# Mutations in a minibinder directed at an S9 family peptidase

A lone tryptophan, set in a strand among small polar residues, marks the binding site on this S9 family peptidase from Phytoactinopolyspora. The site also takes in acidic side chains and the hydrophobic N-terminal stretch of the chain shown.

Target sequence: MPVLPPGLFRRWVHMQEEDTEDIRVYRPAEYPLPPARSRDGIEFRPDGTFVRWALGPVDAPVASDEQTWSGDSEDTLRLLGPDGGTDAVLRIADLTDDVLRLRPIQG

Starting binder, 87 residues: MKLSKKEKREILKEYFKKNPDEKAYFQMQILQSDNKEPFKEIIAARAKAKSSEDRRKATEKVMDKYYDEFLDLAADNYDKIMKIIKQ

Co-folded model of the target and the binder:
Amino acid sequence: MPVLPPGLFRRWVHMQEEDTEDIRVYRPAEYPLPPARSRDGIEFRPDGTFVRWALGPVDAPVASDEQTWSGDSEDTLRLLGPDGGTDAVLRIADLTDDVLRLRPIQG
Amino acid sequence: MKLSKKEKREILKEYFKKNPDEKAYFQMQILQSDNKEPFKEIIAARAKAKSSEDRRKATEKVMDKYYDEFLDLAADNYDKIMKIIKQ
Repeated sequence: MPVLPPGLFRRWVHMQEEDTEDIRVYRPAEYPLPPARSRDGIEFRPDGTFVRWALGPVDAPVASDEQTWSGDSEDTLRLLGPDGGTDAVLRIADLTDDVLRLRPIQG
Repeated sequence: MKLSKKEKREILKEYFKKNPDEKAYFQMQILQSDNKEPFKEIIAARAKAKSSEDRRKATEKVMDKYYDEFLDLAADNYDKIMKIIKQ
């Protein structure tokens, strides 16, 4: 029974300064971040919901998009489009209390 | 002391009654992995929903329909589930 790690299910802020060519780096929403007024974020919810959000100039998150996620394995998930088709495949390259590293996979 | 599958089911049922986010977490992943019909039904129901709240309710309704199947599968994986819960 493969399941995604429980620590995945929280709000994450994109730390684009740490991105590599293949890896998107996220920090917990509470993580002390350098000043950047236009940071985006993501959230995975246990009920199958995936949310993209943006952090506005007044430091309030605004949800901008919602999709369904589906778990393929303990380190791989899909984001689904409106018809249930796969819009994206994401691999968890690393997950700790302080970082989430995601590798988007091209089908 | 060795638990029967029936005892494991009852322990998990009581735990999930008190812990709905963990229930959803395990439901969402267990119902996908062994039999894809419940997951297909969840996806179809979510596609019809007009709002985030309606989508959540629609998902929950399908998960309730398959709750006995979920509990059976969860009981078969009792040790792994309890290890995850304790972490």

All structures and binding effects described here are computational predictions, not measurements.

At the start, binder helix 2 sets Y25 and Q29 against the target's N-terminal stretch, and M28 and Q29 against the tryptophan, W69. From helix 3, binder R46 hydrogen-bonds to target T49 and T68, while helix 4 reaches target E66 and M1. Each variant is made by mutating the template, meaning the best binder so far, and is compared with it.

## 1. E60L, M63F and K80F

The E60L, M63F and K80F variant is predicted to gain affinity, and it becomes the template. All three mutations lie in helix 4. Binder K80 touches target M1 and hydrogen-bonds to its backbone, whereas F80 gives up that bond and covers both M1 and V3, nonpolar partners that suit a ring. Binder F63 newly grazes target D47, and position 60 makes no lasting contact either way. This comparison cannot divide the credit.

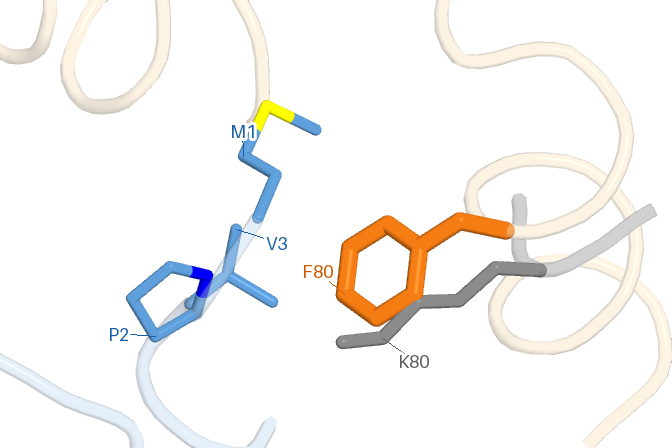
K80F beside target M1, P2 and V3, with the old side chain in gray, the new one in orange and target residues in blue. Dashes in these pictures mark polar contacts in a single prediction; some don't hold up in repeat predictions, and the text doesn't count them.

## 2. D21F, M28Q and F80L

D21F, M28Q and F80L together likely give a far poorer binder than the template. In helix 2, F21 reaches target F9 and P46, where the aspartate only brushes P46. Binder Q28 trades methionine's contacts with target D47 and G48 for P46 and a hydrogen bond to the W69 backbone, and binder L80 loses target V3. The new contacts apparently fail to offset the losses.

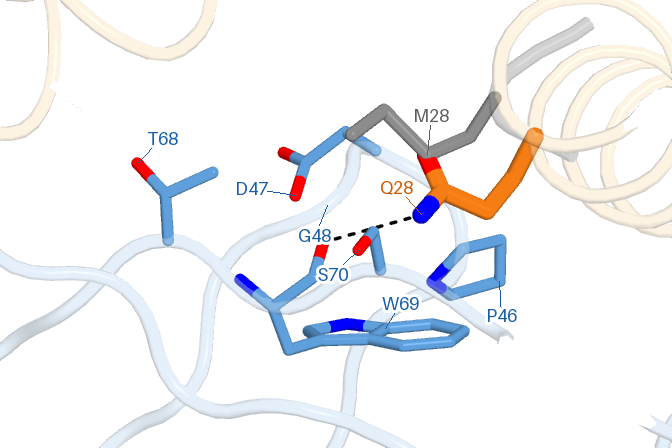
M28Q among target P46, D47, G48 and W69.

## 3. I43L, R46L and R55Q

Swapped into the template, I43L, R46L and R55Q severely impair predicted binding. In the template, I43 rests on target L80, R46 bonds to target T49 and T68, and R55 forms a salt bridge with target E66. The variant cannot be placed reliably, so its contacts are unknown. Removing two arginines from a polar, acidic patch is a plausible cause.

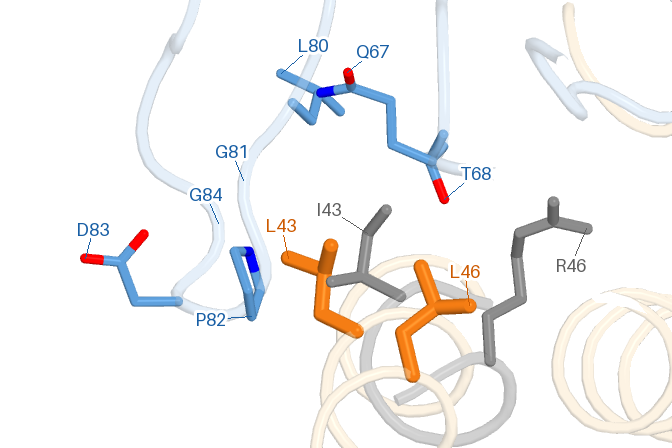
R46L and I43L near target T68, L80 and P82.

## 4. A44K

The binder bearing A44K is expected to hold the target better than the template, and the mutation is carried forward. Neither residue at this helix 3 position steadily touches the target, and binder Q32 loses some contact with target S70. Added positive charge might suit the acidic target, but the contacts do not explain the gain.

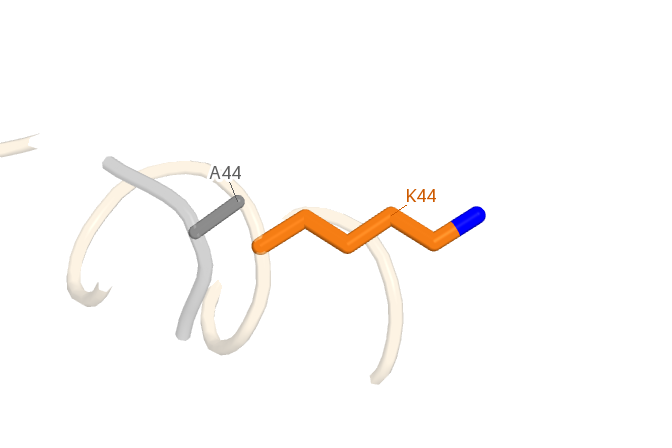
A44K, with no target residue near enough to draw.

## 5. I84G

For the I84G variant, computed binding is far weaker than that of the template. Binder I84, late in helix 4, only skims target V3 and P6, and glycine retains just the touch on V3. Elsewhere, binder Y25, M28 and Q29 lose contact with target P6, W69 and V3, respectively, while helix 2 gains contacts at target P46 and D47. The isoleucine may therefore help to seat that helix.

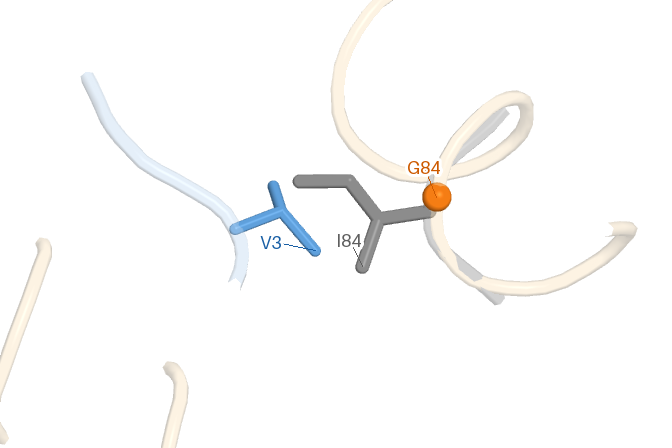
I84G near target V3, with the old binder superimposed on the new pose.

## 6. Y25F, Q29I and F80L

The Y25F, Q29I and F80L variant is predicted to lose much of its affinity, and no dependable complex emerges. Binder Y25 and Q29 both hydrogen-bond to the backbone of target L4, which the replacement side chains cannot do. That may release the target's N-terminal stretch, although binder position 80 loses its ring at the same time.

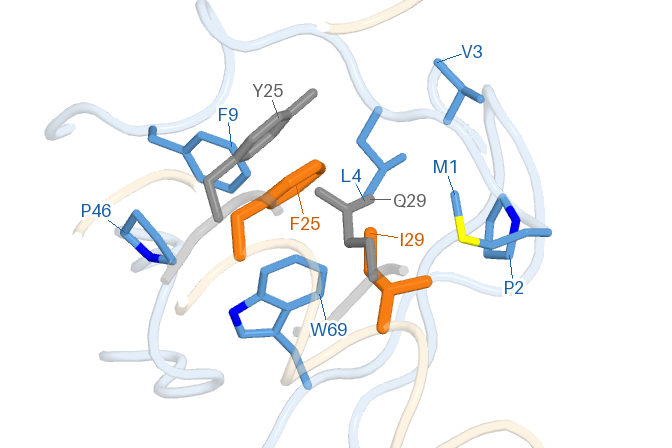
Y25F and Q29I beside target V3, L4, F9 and W69.

## 7. R55K

R55K likely makes a poorer binder than the template. Arginine at this helix 4 position lies against target E66 and forms a salt bridge, whereas lysine hardly reaches it. Since the charge is conserved, arginine's length and forked tip seem to matter.

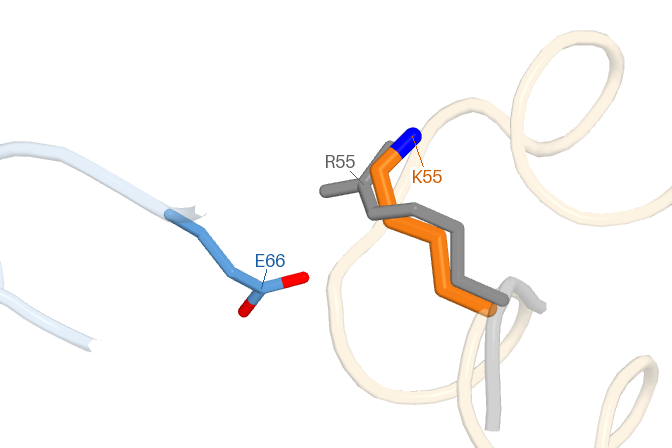
R55K opposite target E66.

## 8. Y25R, R55E and F80Y

Introduced into the template, Y25R, R55E and F80Y sharply reduce modelled binding and leave the pose unresolved. Binder position 25 brings a charge to the site lined by target V3, L4, P6 and F9, position 55 would oppose target E66 with a like charge, and the ring at 80 gains a hydroxyl. Any of these could contribute.

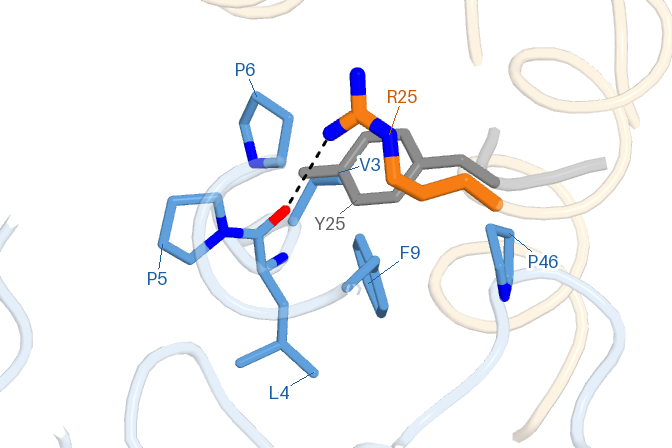
Y25R beside target V3, L4, P6 and F9.

## 9. R55H

The binder bearing R55H is expected to hold the target less well than the template. Histidine touches target T49 and E66, but offers E66 a hydrogen bond in place of the salt bridge. Binder helix 2 also shifts its contacts, losing some with target V3, P6 and W69. Together with R55K, this suggests that the position needs both charge and reach.

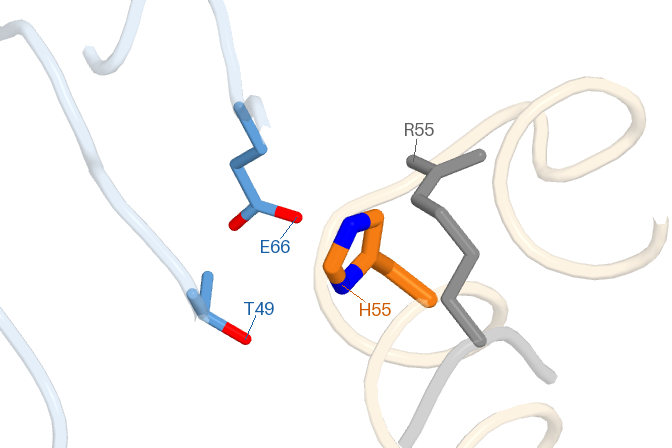
R55H next to target T49 and E66.

## 10. Y25R, R46Y and F80M

With Y25R, R46Y and F80M, computed binding is much weaker than that of the template. The mutations remove two rings facing the target's N-terminal stretch and the arginine that bonds to target T49 and T68. With no trustworthy model of the complex, the new contacts cannot be read.

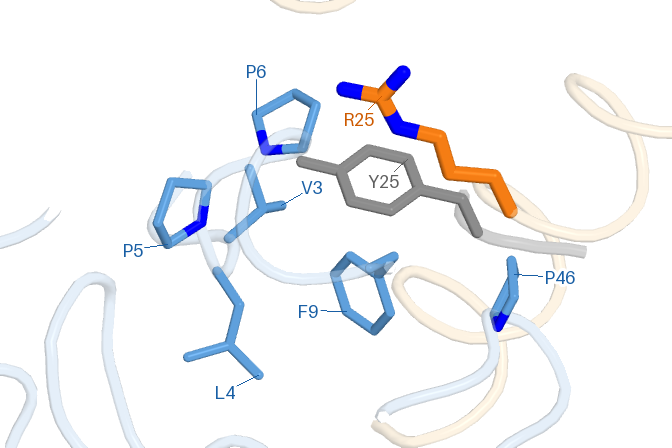
Y25R near target V3, L4, P6 and F9, with the variant superimposed on the template's pose.

## 11. F80K

The F80K variant is predicted to lose affinity. The original lysine recovers its hydrogen bond to the backbone of target M1 but gives up V3, and added contacts from binder Q32 and I81 do not compensate. This reversal isolates one mutation from variant 1 and suggests that nonpolar coverage is worth more here than the hydrogen bond.

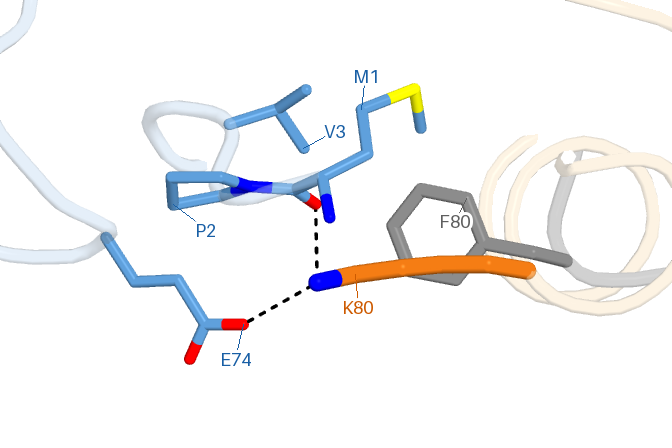
F80K with target M1, P2, V3 and E74.

## 12. Y25F, Q32M and I43L

Y25F, Q32M and I43L likely yield a far poorer binder, whose placement is uncertain. In the template, Y25 bonds to the backbone of target L4, Q32 grazes target S70, and I43 meets target T68 and L80. The missing tyrosine hydroxyl is again a suspect, though it is not tested alone.

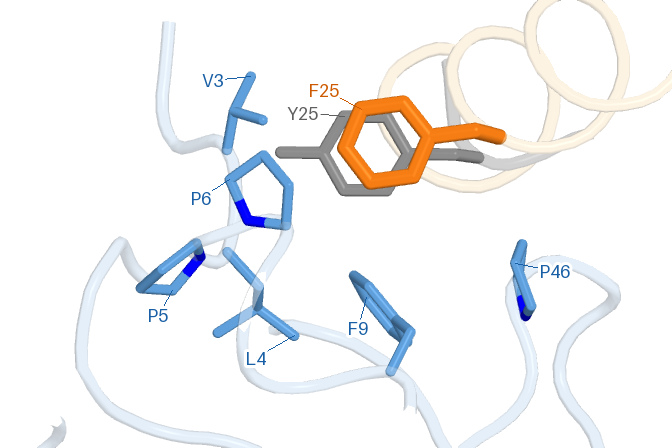
Y25F beside target V3, L4, P6 and F9.

## 13. D21V, M28L and S52K

Placed in the template, D21V, M28L and S52K greatly impair predicted binding, with no reliable pose. They replace a light contact with target P46, the methionine against target W69, and the serine that hydrogen-bonds to target E66. Lysine could in principle pair with that glutamate, but no benefit shows in this combination.

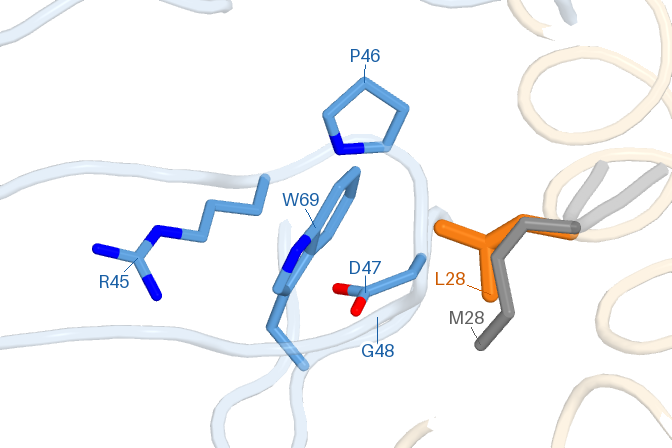
M28L among target P46, D47, G48 and W69.

## 14. M28V

The binder bearing M28V is expected to hold the target far less well than the template. This mutation alone leaves the complex without a credible pose. Methionine extends across target D47, G48 and W69, and the short, branched valine probably cannot span that surface. Valine is also less suited to a helix.

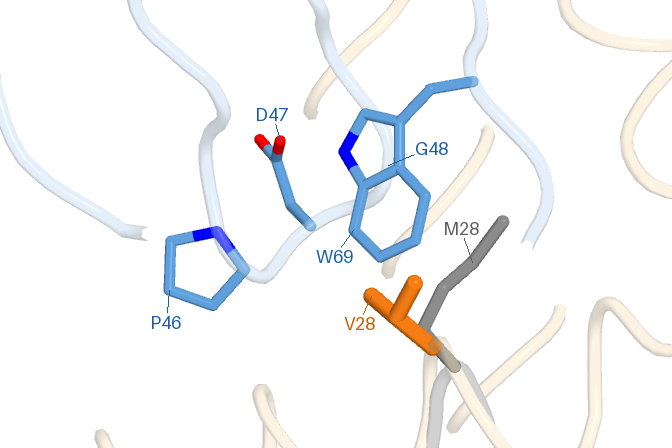
M28V facing target P46, D47, G48 and W69.

## 15. M28Q, A47L and F80L

For M28Q, A47L and F80L, modelled binding falls far below that of the template, and the bound arrangement is undetermined. Binder A47, in helix 3, just brushes target P82, so leucine might crowd it. The other two mutations recur from variant 2 and alter the side chains covering target W69 and V3.

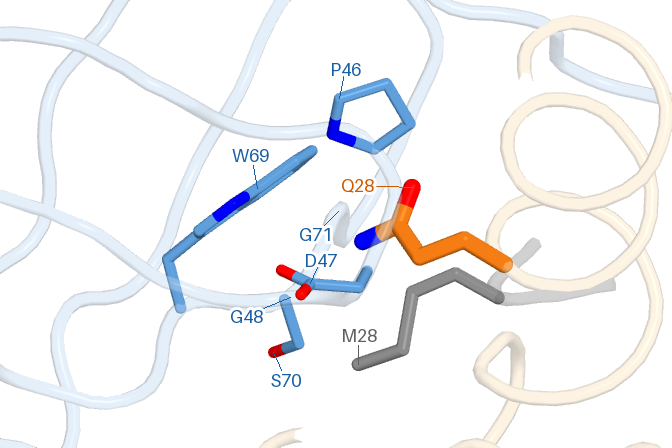
M28Q near target D47, G48, W69 and S70.

## 16. R46F

The R46F variant is predicted to suffer a large loss of affinity and cannot be positioned with confidence. Phenylalanine has no means of replacing arginine's hydrogen bonds to target T49 and T68. This single mutation suggests that the threonines call for a polar partner, and that bulk is not enough.

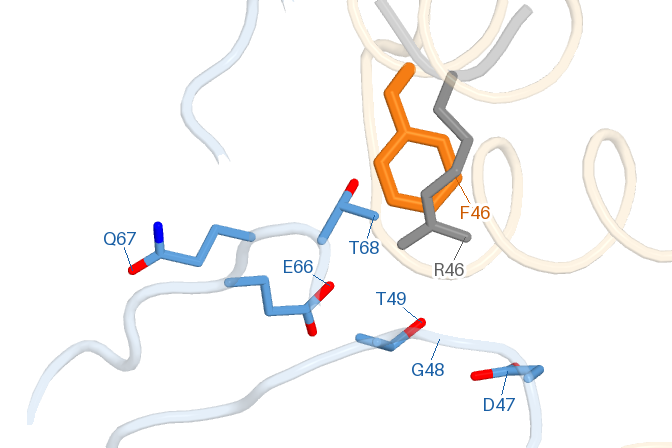
R46F beside target D47, T49, E66 and T68.

## 17. Y25F, N77R and F80Y

Y25F, N77R and F80Y likely produce a much poorer binder, again without a settled pose. Binder position 25 loses its hydroxyl, while positions 77 and 80, both against target M1 in the template, gain a charge and a hydroxyl. The added polarity may suit that nonpolar residue badly, but the three effects cannot be separated.

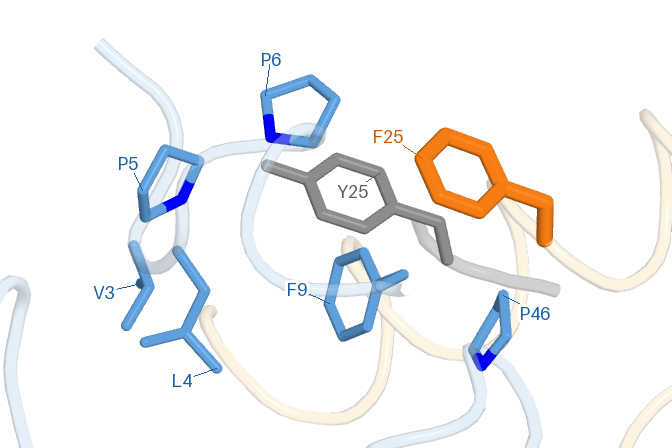
Y25F with target V3, L4, P6 and F9.

## 18. K6E, P38G and I81V

Swapped into the template, K6E, P38G and I81V strongly boost predicted binding, and all are retained. These positions, in helices 1, 3 and 4, have no persistent target contact before or after. Elsewhere, binder A24 now meets target D47, and binder Q32 lies against target W69 and hydrogen-bonds to its backbone. The mutations may act indirectly by reseating helix 2, though none can be singled out.

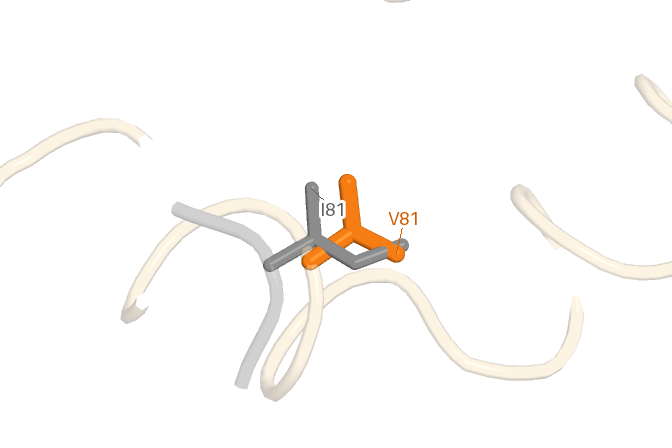
I81V, with no target residue near enough to draw.

## The final design and what the target favors

Variant 18 is the best design overall, with far better predicted binding than the start and a confidently modelled interface. It carries K6E, P38G, A44K, E60L, M63F, K80F and I81V.

Final sequence: MKLSKEEKREILKEYFKKNPDEKAYFQMQILQSDNKEGFKEIIKARAKAKSSEDRRKATLKVFDKYYDEFLDLAADNYDFVMKIIKQ

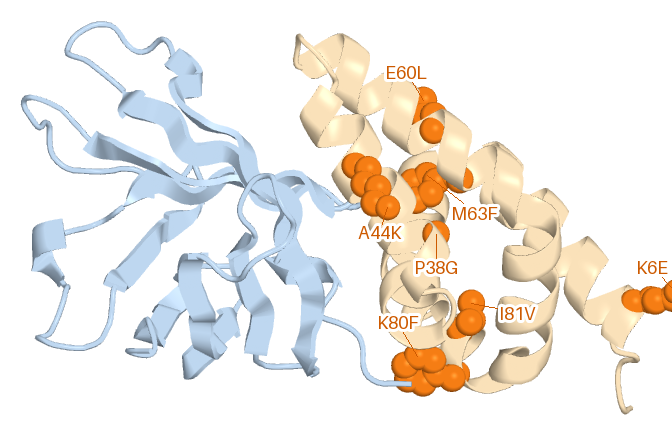
The final complex, with the target in pale blue, the binder in pale orange and side chains that differ from the start as orange spheres.

At the target's N-terminal stretch, the predictions favor nonpolar coverage combined with backbone hydrogen bonds. Binder F80 covers target M1 and V3, and binder Y25 and Q29 bond to target L4, although the case for these last two rests on combined mutations. Around target W69, they favor a long, flexible methionine at binder position 28, accompanied by backbone hydrogen bonds from Q32. The polar patch is best served by arginines: binder R46 for target T49, T68 and, in the final design, D47, and binder R55, alongside S52, for target E66.

The predictions argue against valine at binder position 28, phenylalanine at 46, lysine or histidine at 55, lysine at 80 and glycine at the lightly contacting position 84. They favor keeping the central contacts intact and seeking gains at the rim of the interface and beyond it.